# Fitting a helical minibinder to a hypoxanthine phosphoribosyltransferase

An arginine on one strand of this Marinimicrobia hypoxanthine phosphoribosyltransferase faces two aspartates of a 68-residue minibinder. The site runs from that strand across a helix to a loop. All structures and outcomes here are model predictions, plausible but untested by experiment.

Target: MAKKLDITNITKQNLKILIDNTTIKNRVVSIANTINSNYKNKNPIILCVLNGAFIFYADLVRYLKIDFEVDFIKLSSYGSSTKSSGTVRMIKDVSANIADRHVIIVEDIIDTGLTINYLRNRMLDGQAKTVSFVTCLLKERKKYHFDFKIDCIGFKIPDKFVVGYGLDLDQRFRGLKNIYTIK

Starting binder: LSPYYPYMNAKQKEEYLVARTKAQMGELEDMFEAGKITQKELYRLEYLLQVRETRELDQVDREEAAAQ

Co-folded model of the target and the binder:
Amino acid sequence: MAKKLDITNITKQNLKILIDNTTIKNRVVSIANTINSNYKNKNPIILCVLNGAFIFYADLVRYLKIDFEVDFIKLSSYGSSTKSSGTVRMIKDVSANIADRHVIIVEDIIDTGLTINYLRNRMLDGQAKTVSFVTCLLKERKKYHFDFKIDCIGFKIPDKFVVGYGLDLDQRFRGLKNIYTIK
Amino acid sequence: LSPYYPYMNAKQKEEYLVARTKAQMGELEDMFEAGKITQKELYRLEYLLQVRETRELDQVDREEAAAQ
């Protein structure tokens, strides 16, 4: 068994490629084409869930061939250990008026689904016409905190900690091109 | 709220509010598994608890800033 690593000492040598950048790019193009088809002439508001989704979002929107609006949401967990806990805090809400709009929410990773349950309720309370979800990663779980369909999933992955392509460990590794697990 | 809440500092209030929300989430999940609420009710109530917690934590931050 690999030793349990102190997260303050993890380096690139401790990372194993899970999904390489070429595979990511090909899937991003595929997702963009799905959005191009489904939202033609709809002018959706496409929301980036900061911080982790920023790279996936940036790559995705640059392949879109439809009109759309860019906006951002930032959620945070409380304390040092709550990223997959049952609590979230809204740090930045949408800037746009979402009433009667098609809203697409772009996430880096869905784990338990509490975040997307929160966001869906928030958008529907704001009178959005539709709420759709696009995620780069979905962790496979027995039970989720949502009962709706995720419209586009980049990759389904095992329940492992991942970094890279916007995903971090204590703000580290976000800029890596691949998605990695920790050995 | 705890009767001691007004006497807590900002960090203590934050920890208390987060712990209370987590406990209440657990109670909702227990009620769902016991058949006392539906799955739709569970997800809606979880959302409302998180909205309340956000408002409460924002208030703690505002009070701390005002005390500076």
């Amino acid at each position: 068994m690999a030793k349990k690593l102190d997260i303050t000492n993890i380096t690139k040598q401790n990372l194993k490629i899970l999904i390489d950048n070429t595979t990511i790019k090909n899937r991003v193009v595929s997702i963009a084409n799905t959005i191009n088809s489904n939202y033609k002439n709809k002018n959706p508001i496409i929301l980036c869930v900061l911080n982790g989704a920023f790279i996936f979002y940036a790559d995705l929107v640059r392949y879109l061939k439809i009109d759309f609006e860019v906006d951002f949401i930032k959620l945070s967990s409380y304390g040092s250990s709550t990223k997959s806990s049952g609590t979230v805090r809204m740090i930045k809400d949408v800037s746009a008026n979402i009433a009667d709009r098609h809203v697409i929410i772009v996430e880096d990773i869905i784990d338990t689904g509490l975040t997307i349950n929160y966001l869906r309720n928030r958008m529907l309370d704001g009178q959005a016409k539709t709420v759709s979800f696009v995620t780069c990663l979905l962790k496979e779980r027995k039970k989720y905190h949502f009962d709706f369909k995720i419209d586009c999933i980049g990759f389904k992955i095992p329940d492992k900690f991942v970094v890279g392509y916007g995903l971090d460990l204590d703000q580290r590794f976000r800029g890596l091109k691949n998605i990695y697990t920790i050995k | 709220l705890s009767p001691y809440y007004p006497y807590m500092n900002a960090k203590q209030k934050e920890e208390y509010l987060v712990a209370r929300t987590k406990a209440q989430m657990g109670e909702l999940e227990d009620m769902f598994e016991a058949g006392k609420i539906t799955q739709k009710e569970l997800y809606r109530l979880e959302y409302l608890l998180q909205v309340r917690e956000t408002r409460e934590l924002d208030q703690v931050d505002r009070e701390e800033a005002a005390a500076q």

Each variant is built from, and compared with, the working design, the best so far. Residues numbered up to 68 below belong to the binder, and higher numbers to the target.

## Glu29→Asn and Arg44→Asp

Binder Glu29 grazes target His145, while Arg44 hydrogen-bonds to Asn121 and forms a salt bridge with Asp125. The mutations are expected to reduce affinity sharply, and no reliable pose emerges. Replacing the salt bridge with two facing negative charges may contribute.

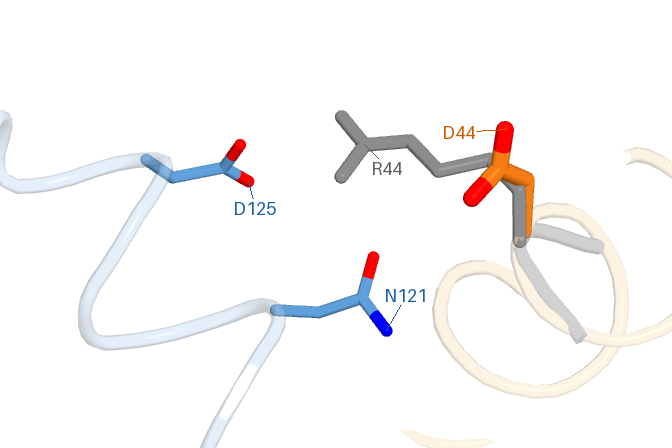
Arg44→Asp laid onto the earlier pose near Asn121 and Asp125, with the old side chain gray, the new one orange and target residues blue. Each close-up shows one of several predicted models, with close polar atoms joined by dashes; the text counts only contacts that most of the models share.

## Glu14→Lys and Gln50→Phe

Glu14 brushes target Tyr78, and Gln50 rests on Val88 and Tyr118. This variant is predicted to bind much more tightly and becomes the working design. Lys14 makes no steady contact, whereas Phe50 covers Thr87, Val88, Leu114 and Tyr118. A ring plausibly suits this largely nonpolar patch better than an amide, though the mutations are not separated.

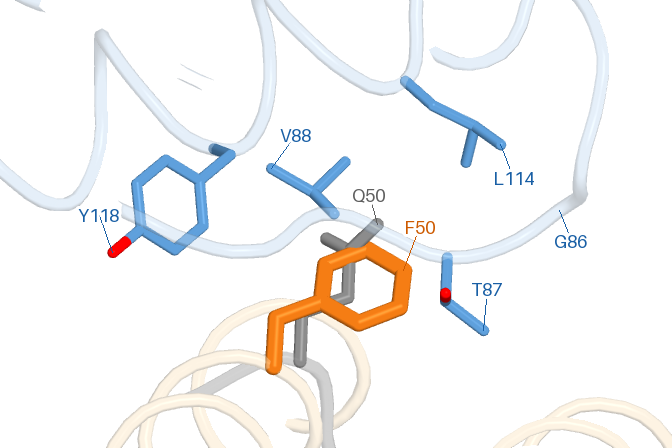
Gln50→Phe among target Gly86, Thr87, Val88, Leu114 and Tyr118.

## Glu15→Tyr and Met25→Phe

Glu15 lies against target Tyr78, and Met25 just reaches Gly86 and Leu114. Together, the mutations are predicted to destabilize the complex severely, leaving its arrangement uncertain. Either ring might crowd the first helix against the target.

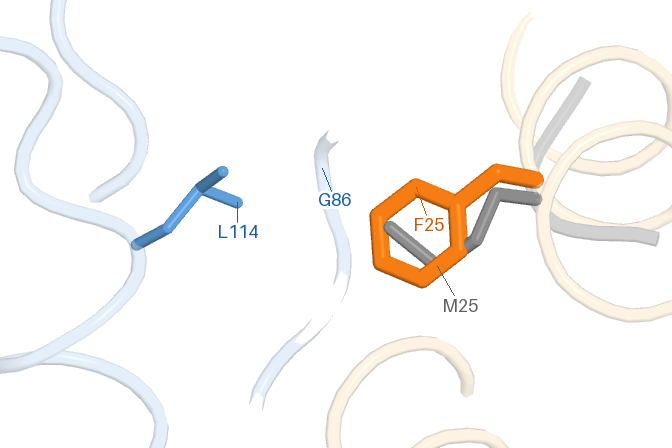
Met25→Phe beside target Gly86 and Leu114.

## Tyr47→Arg, Phe50→Tyr and Asp61→Thr

Tyr47 lies across target Tyr118, Asn121 and Arg122 and hydrogen-bonds to Asp125. Phe50 covers the nonpolar patch, and Asp61 pairs with Arg89. Predicted binding is far weaker, with no dependable pose. A positive charge near Arg122, a hydroxyl in the patch and a lost salt bridge are all possible causes.

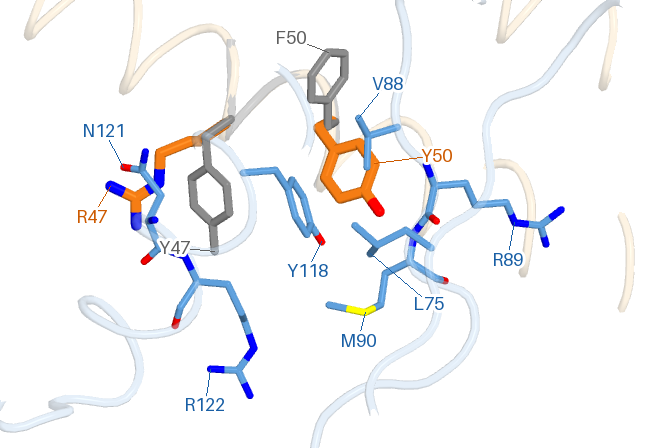
Phe50→Tyr and Tyr47→Arg laid onto the earlier pose near target Val88, Tyr118, Asn121 and Arg122.

## Arg44→Lys

Arg44 engages both Asn121 and Asp125 on the target helix. Lysine is expected to reduce affinity. It keeps the salt bridge but loses Asn121, and Tyr43 loses its backbone hydrogen bond to Asn117. New packing of Glu46 on His145 and Tyr47 on Asp125 apparently does not compensate. Arginine's branched guanidinium group probably serves two partners better than a single amino group can.

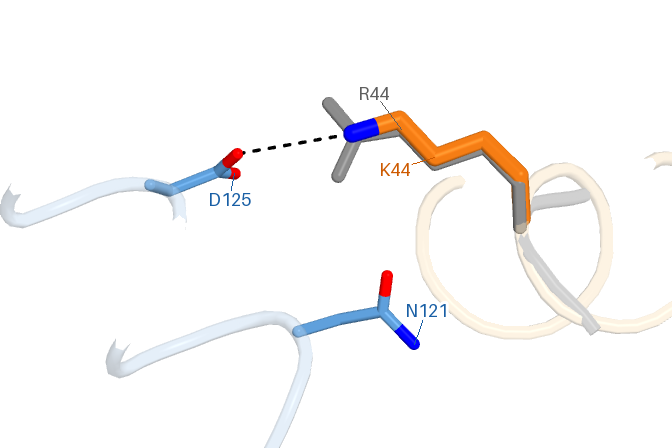
Arg44→Lys beside target Asn121 and Asp125.

## Phe32→Trp, Glu53→Tyr and Asp58→Glu

Phe32 skims target Lys143, Glu53 packs against and hydrogen-bonds to Thr87, and Asp58 pairs with Arg89. The variant is predicted to bind much more weakly and has no well-defined pose. All three side chains grow, so crowding is one possible explanation.

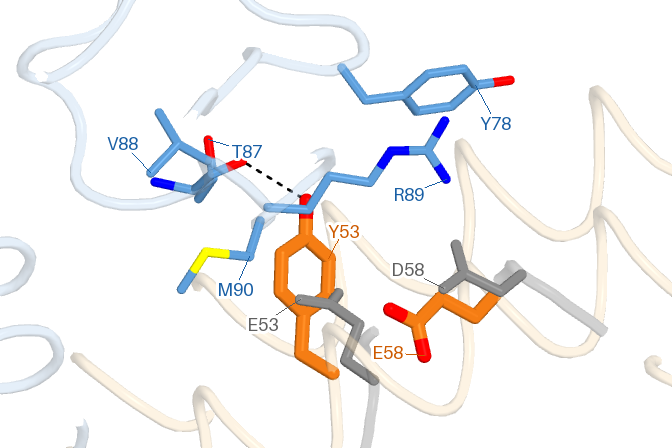
Glu53→Tyr and Asp58→Glu near target Tyr78, Thr87, Val88, Arg89 and Met90.

## Arg44→Phe and Glu53→Tyr

Arg44 holds target Asn121 and Asp125, while Glu53 bonds to Thr87. A large drop in affinity is predicted, and the binder cannot be placed reliably. Phenylalanine can reproduce neither of arginine's polar interactions, and tyrosine may fit poorly against the strand.

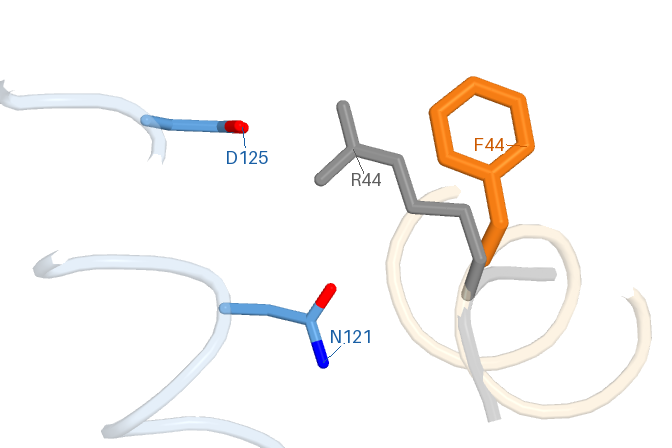
Arg44→Phe laid onto the earlier pose beside target Asn121 and Asp125.

## Glu15→Leu, Glu29→Arg and Phe50→Met

Glu15 contacts target Tyr78, Glu29 grazes His145, and Phe50 occupies the patch. The combination is predicted to destabilize the complex. Leu15 and Arg29 find no steady partners, and Met50 retains Thr87, Leu114 and Tyr118 but not Val88, while Tyr47 gains packing on Asp125. The cost could come from any of the three mutations.

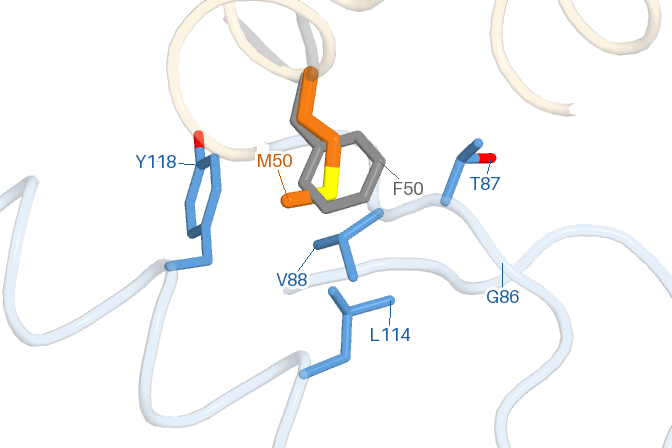
Phe50→Met among target Gly86, Thr87, Val88, Leu114 and Tyr118.

## Val18→Ala and Val51→Ile

Val18 sits against target Tyr78, and Val51 lightly touches Tyr118. These mutations are expected to reduce affinity greatly, and the pose becomes uncertain. Alanine may leave Tyr78 uncovered, or isoleucine may crowd Tyr118.

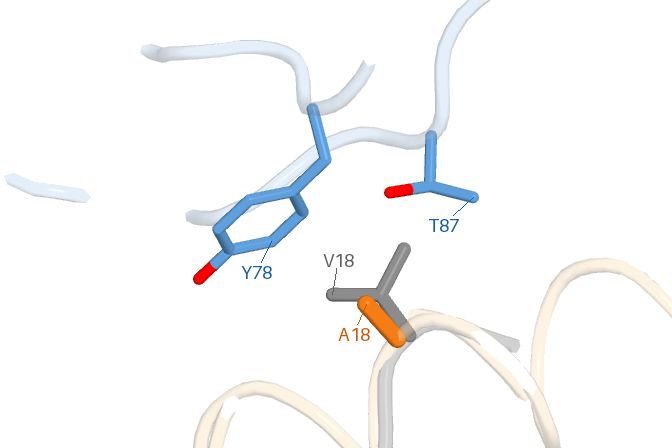
Val18→Ala near target Tyr78 and Thr87.

## Glu33→Lys

Glu33 forms a salt bridge with target Lys143. Reversing its charge leaves predicted affinity essentially unchanged, and the working design is retained. Lys33 has no steady partner, so the bridge seems to contribute little, perhaps because water competes for both charges.

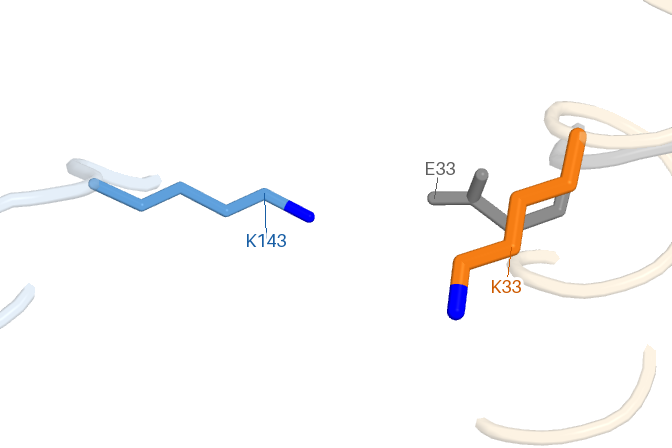
Glu33→Lys near target Lys143.

## Glu15→Phe and Val51→Ala

Glu15 leans on target Tyr78, while Val51 makes slight contact with Tyr118. The variant is predicted to bind far more weakly, without a credible pose. These modest contacts do not explain so large a loss.

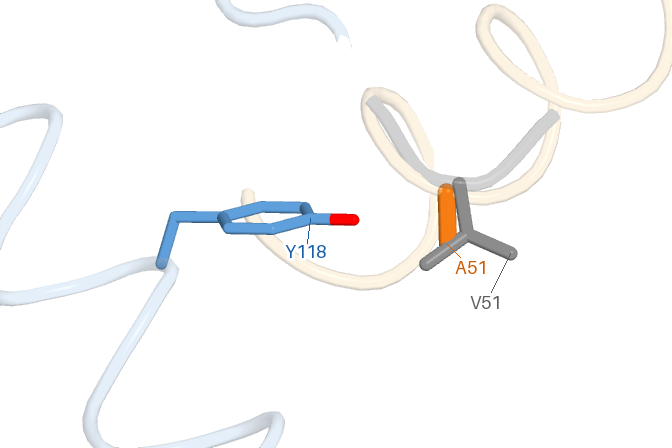
Val51→Ala beside target Tyr118.

## Phe50→Lys

Phe50 spans target Thr87, Val88, Leu114 and Tyr118. Lysine here is predicted to destabilize the complex greatly, and no reliable pose remains. This single mutation shows that the position matters. The likely penalty is burying a charge in a patch with no acidic partner.

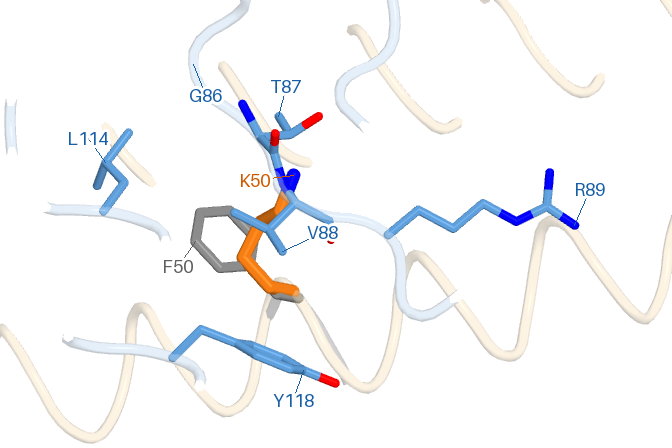
Phe50→Lys laid onto the earlier pose near target Thr87, Val88, Leu114 and Tyr118.

## Tyr43→Phe, Phe50→Met and Arg55→Lys

Tyr43 makes a backbone hydrogen bond to target Asn117 and packs against it, His145, Phe146 and Asp147. Phe50 fills the patch, and Arg55 has no steady partner. The mutations are expected to enhance affinity, and all three enter the working design.

Phe43 keeps the backbone bond and the three loop contacts, suggesting that the hydroxyl is dispensable. Met50 touches Thr87, Val88 and Tyr118, Lys55 stays free, and Val51 now packs on Tyr118. Because Met50 also appeared in a variant predicted to be weaker, it cannot be credited alone.

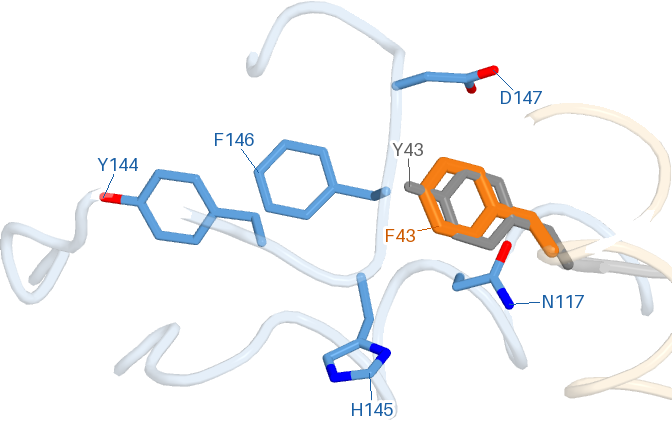
Tyr43→Phe beside target Asn117, Tyr144, His145, Phe146 and Asp147.

## Arg44→Val, Met50→Phe and Asp61→Gly

Arg44 bonds to target Asn121 and Asp125, Met50 rests in the patch, and Asp61 pairs with Arg89. Computed binding weakens drastically, and the pose is unresolved. Phenylalanine was accommodated earlier, so likelier causes are the two lost salt bridges and glycine's tendency to loosen a helix.

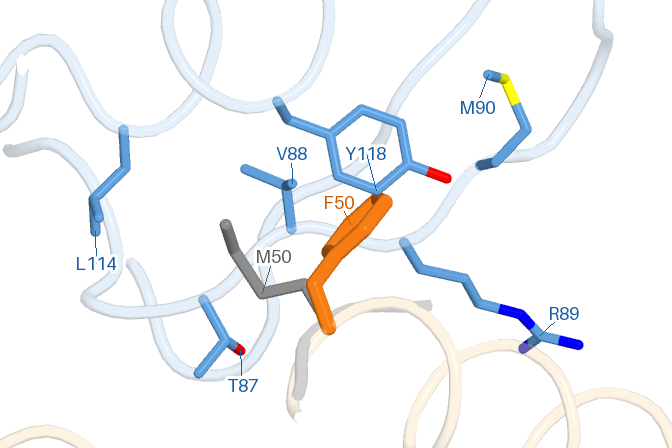
Met50→Phe laid onto the earlier pose near target Thr87, Val88, Leu114 and Tyr118.

## Lys14→Arg, Glu29→Thr and Thr54→Leu

In the current complex, Lys14 touches target Tyr78 and Glu29 pairs with Lys143. Thr54 packs against Arg89 and Met90 and hydrogen-bonds to the Met90 backbone. The variant is predicted to bind much more weakly, with no trustworthy pose. Leucine is bulkier than threonine and lacks its hydroxyl, which may account for part of the loss.

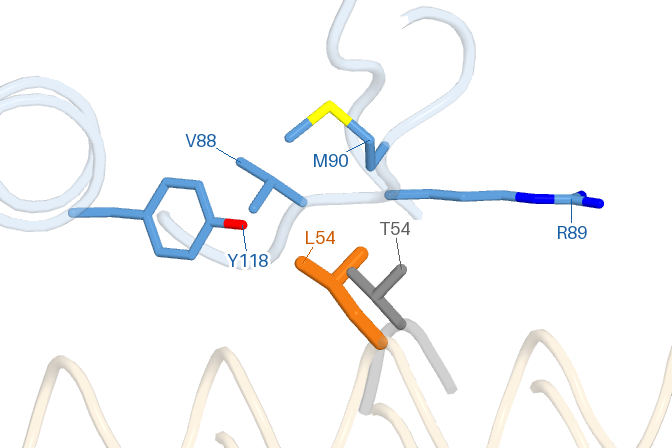
Thr54→Leu near target Val88, Arg89, Met90 and Tyr118.

## Glu53→Gln

Glu53 packs against and hydrogen-bonds to target Thr87. Glutamine is predicted to stabilize the complex and is carried forward. It keeps the Thr87 hydrogen bond and adds one to the Val88 backbone, probably because an amide can donate hydrogen bonds where a carboxylate only accepts them. Elsewhere, Lys22 gains contacts with Tyr78 and the Gly79 backbone, while Lys14 leaves Tyr78 and Val51 leaves Tyr118.

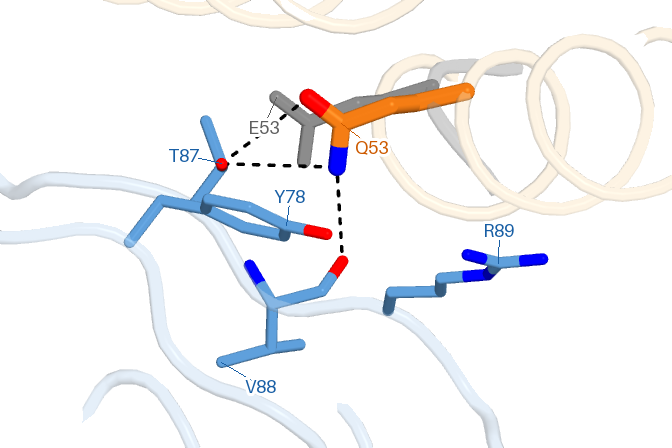
Glu53→Gln beside target Tyr78, Thr87, Val88 and Arg89.

## Phe43→Tyr and Arg44→Leu

Phe43 contacts target Asn117 and the His145–Asp147 loop, and Arg44 holds Asn121 and Asp125. The pair is expected to reduce affinity steeply, leaving no clear pose. Since earlier working designs carried Tyr43, the likelier cause is leucine's inability to make polar bonds.

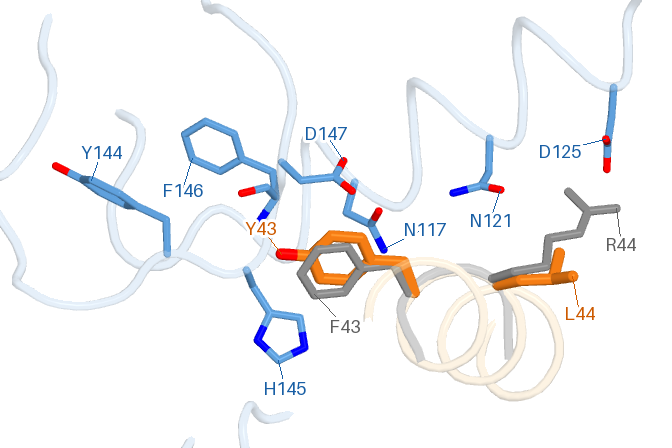
Phe43→Tyr and Arg44→Leu laid onto the earlier pose near target Asn117, Asn121, Asp125 and Tyr144–Asp147.

## Phe43→Asn, Arg44→Glu and Gln53→Asn

Phe43 lies against target Asn117 and the loop, Arg44 engages Asn121 and Asp125, and Gln53 bonds to Thr87 and Val88. This variant is predicted to bind more weakly. Asn43 keeps only Asn117, Glu44 has no steady partner, and Asn53 retains just the Val88 bond. Met50 loses Thr87, while Gln39 gains Asp147 and Tyr47 packs on Asp125. The lost contacts plausibly explain the decline, but not why it is milder than with Asp44 or the nonpolar replacements of Arg44.

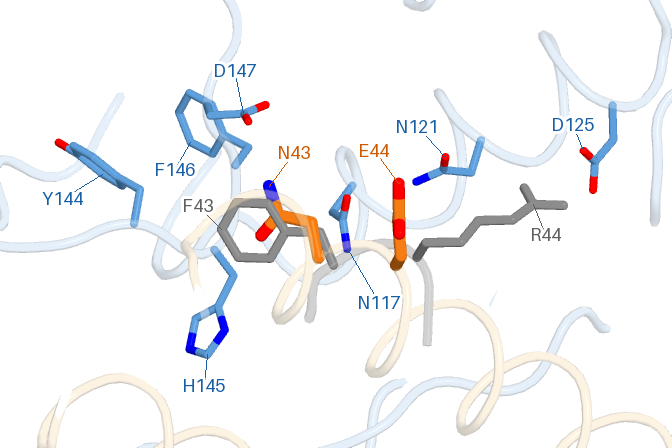
Phe43→Asn and Arg44→Glu near target Asn117, Asn121, Asp125 and Tyr144–Asp147.

## What the target asks of a binder

The best design carries Glu14→Lys, Tyr43→Phe, Gln50→Met, Glu53→Gln and Arg55→Lys. It has a confidently modelled interface and is predicted to bind much more tightly than the starting binder.

Final binder: LSPYYPYMNAKQKKEYLVARTKAQMGELEDMFEAGKITQKELFRLEYLLMVRQTKELDQVDREEAAAQ

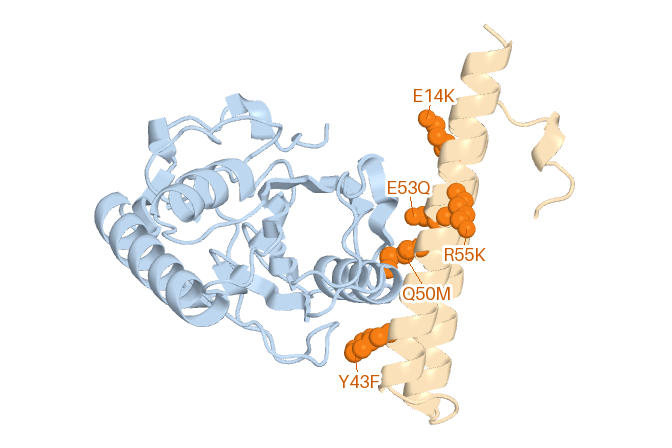
The final complex, with the target pale blue, the binder pale orange and side chains that differ from the start as orange spheres.

The binder's second helix carries most of the interface, and single mutations give the clearest guidance. The predictions favor arginine at 44 to engage target Asn121 and Asp125, a large nonpolar side chain such as methionine or phenylalanine at 50 for the Val88–Leu114–Tyr118 patch, and glutamine at 53 to hydrogen-bond with the strand.

With less direct support, they favor an aromatic ring at 43 against the His145–Asp147 loop, tyrosine at 47 along the target helix, threonine at 54 against Met90, and aspartates at 58 and 61 around Arg89. Val18, Lys22 and Leu57 cover target Tyr78, while the Glu33 salt bridge appears optional.

The predictions argue against lysine at 50 and against every tested replacement of Arg44, even one that keeps its charge. Aromatic rings at 15 or 53 also fare badly in the model, though they are seen only alongside other mutations.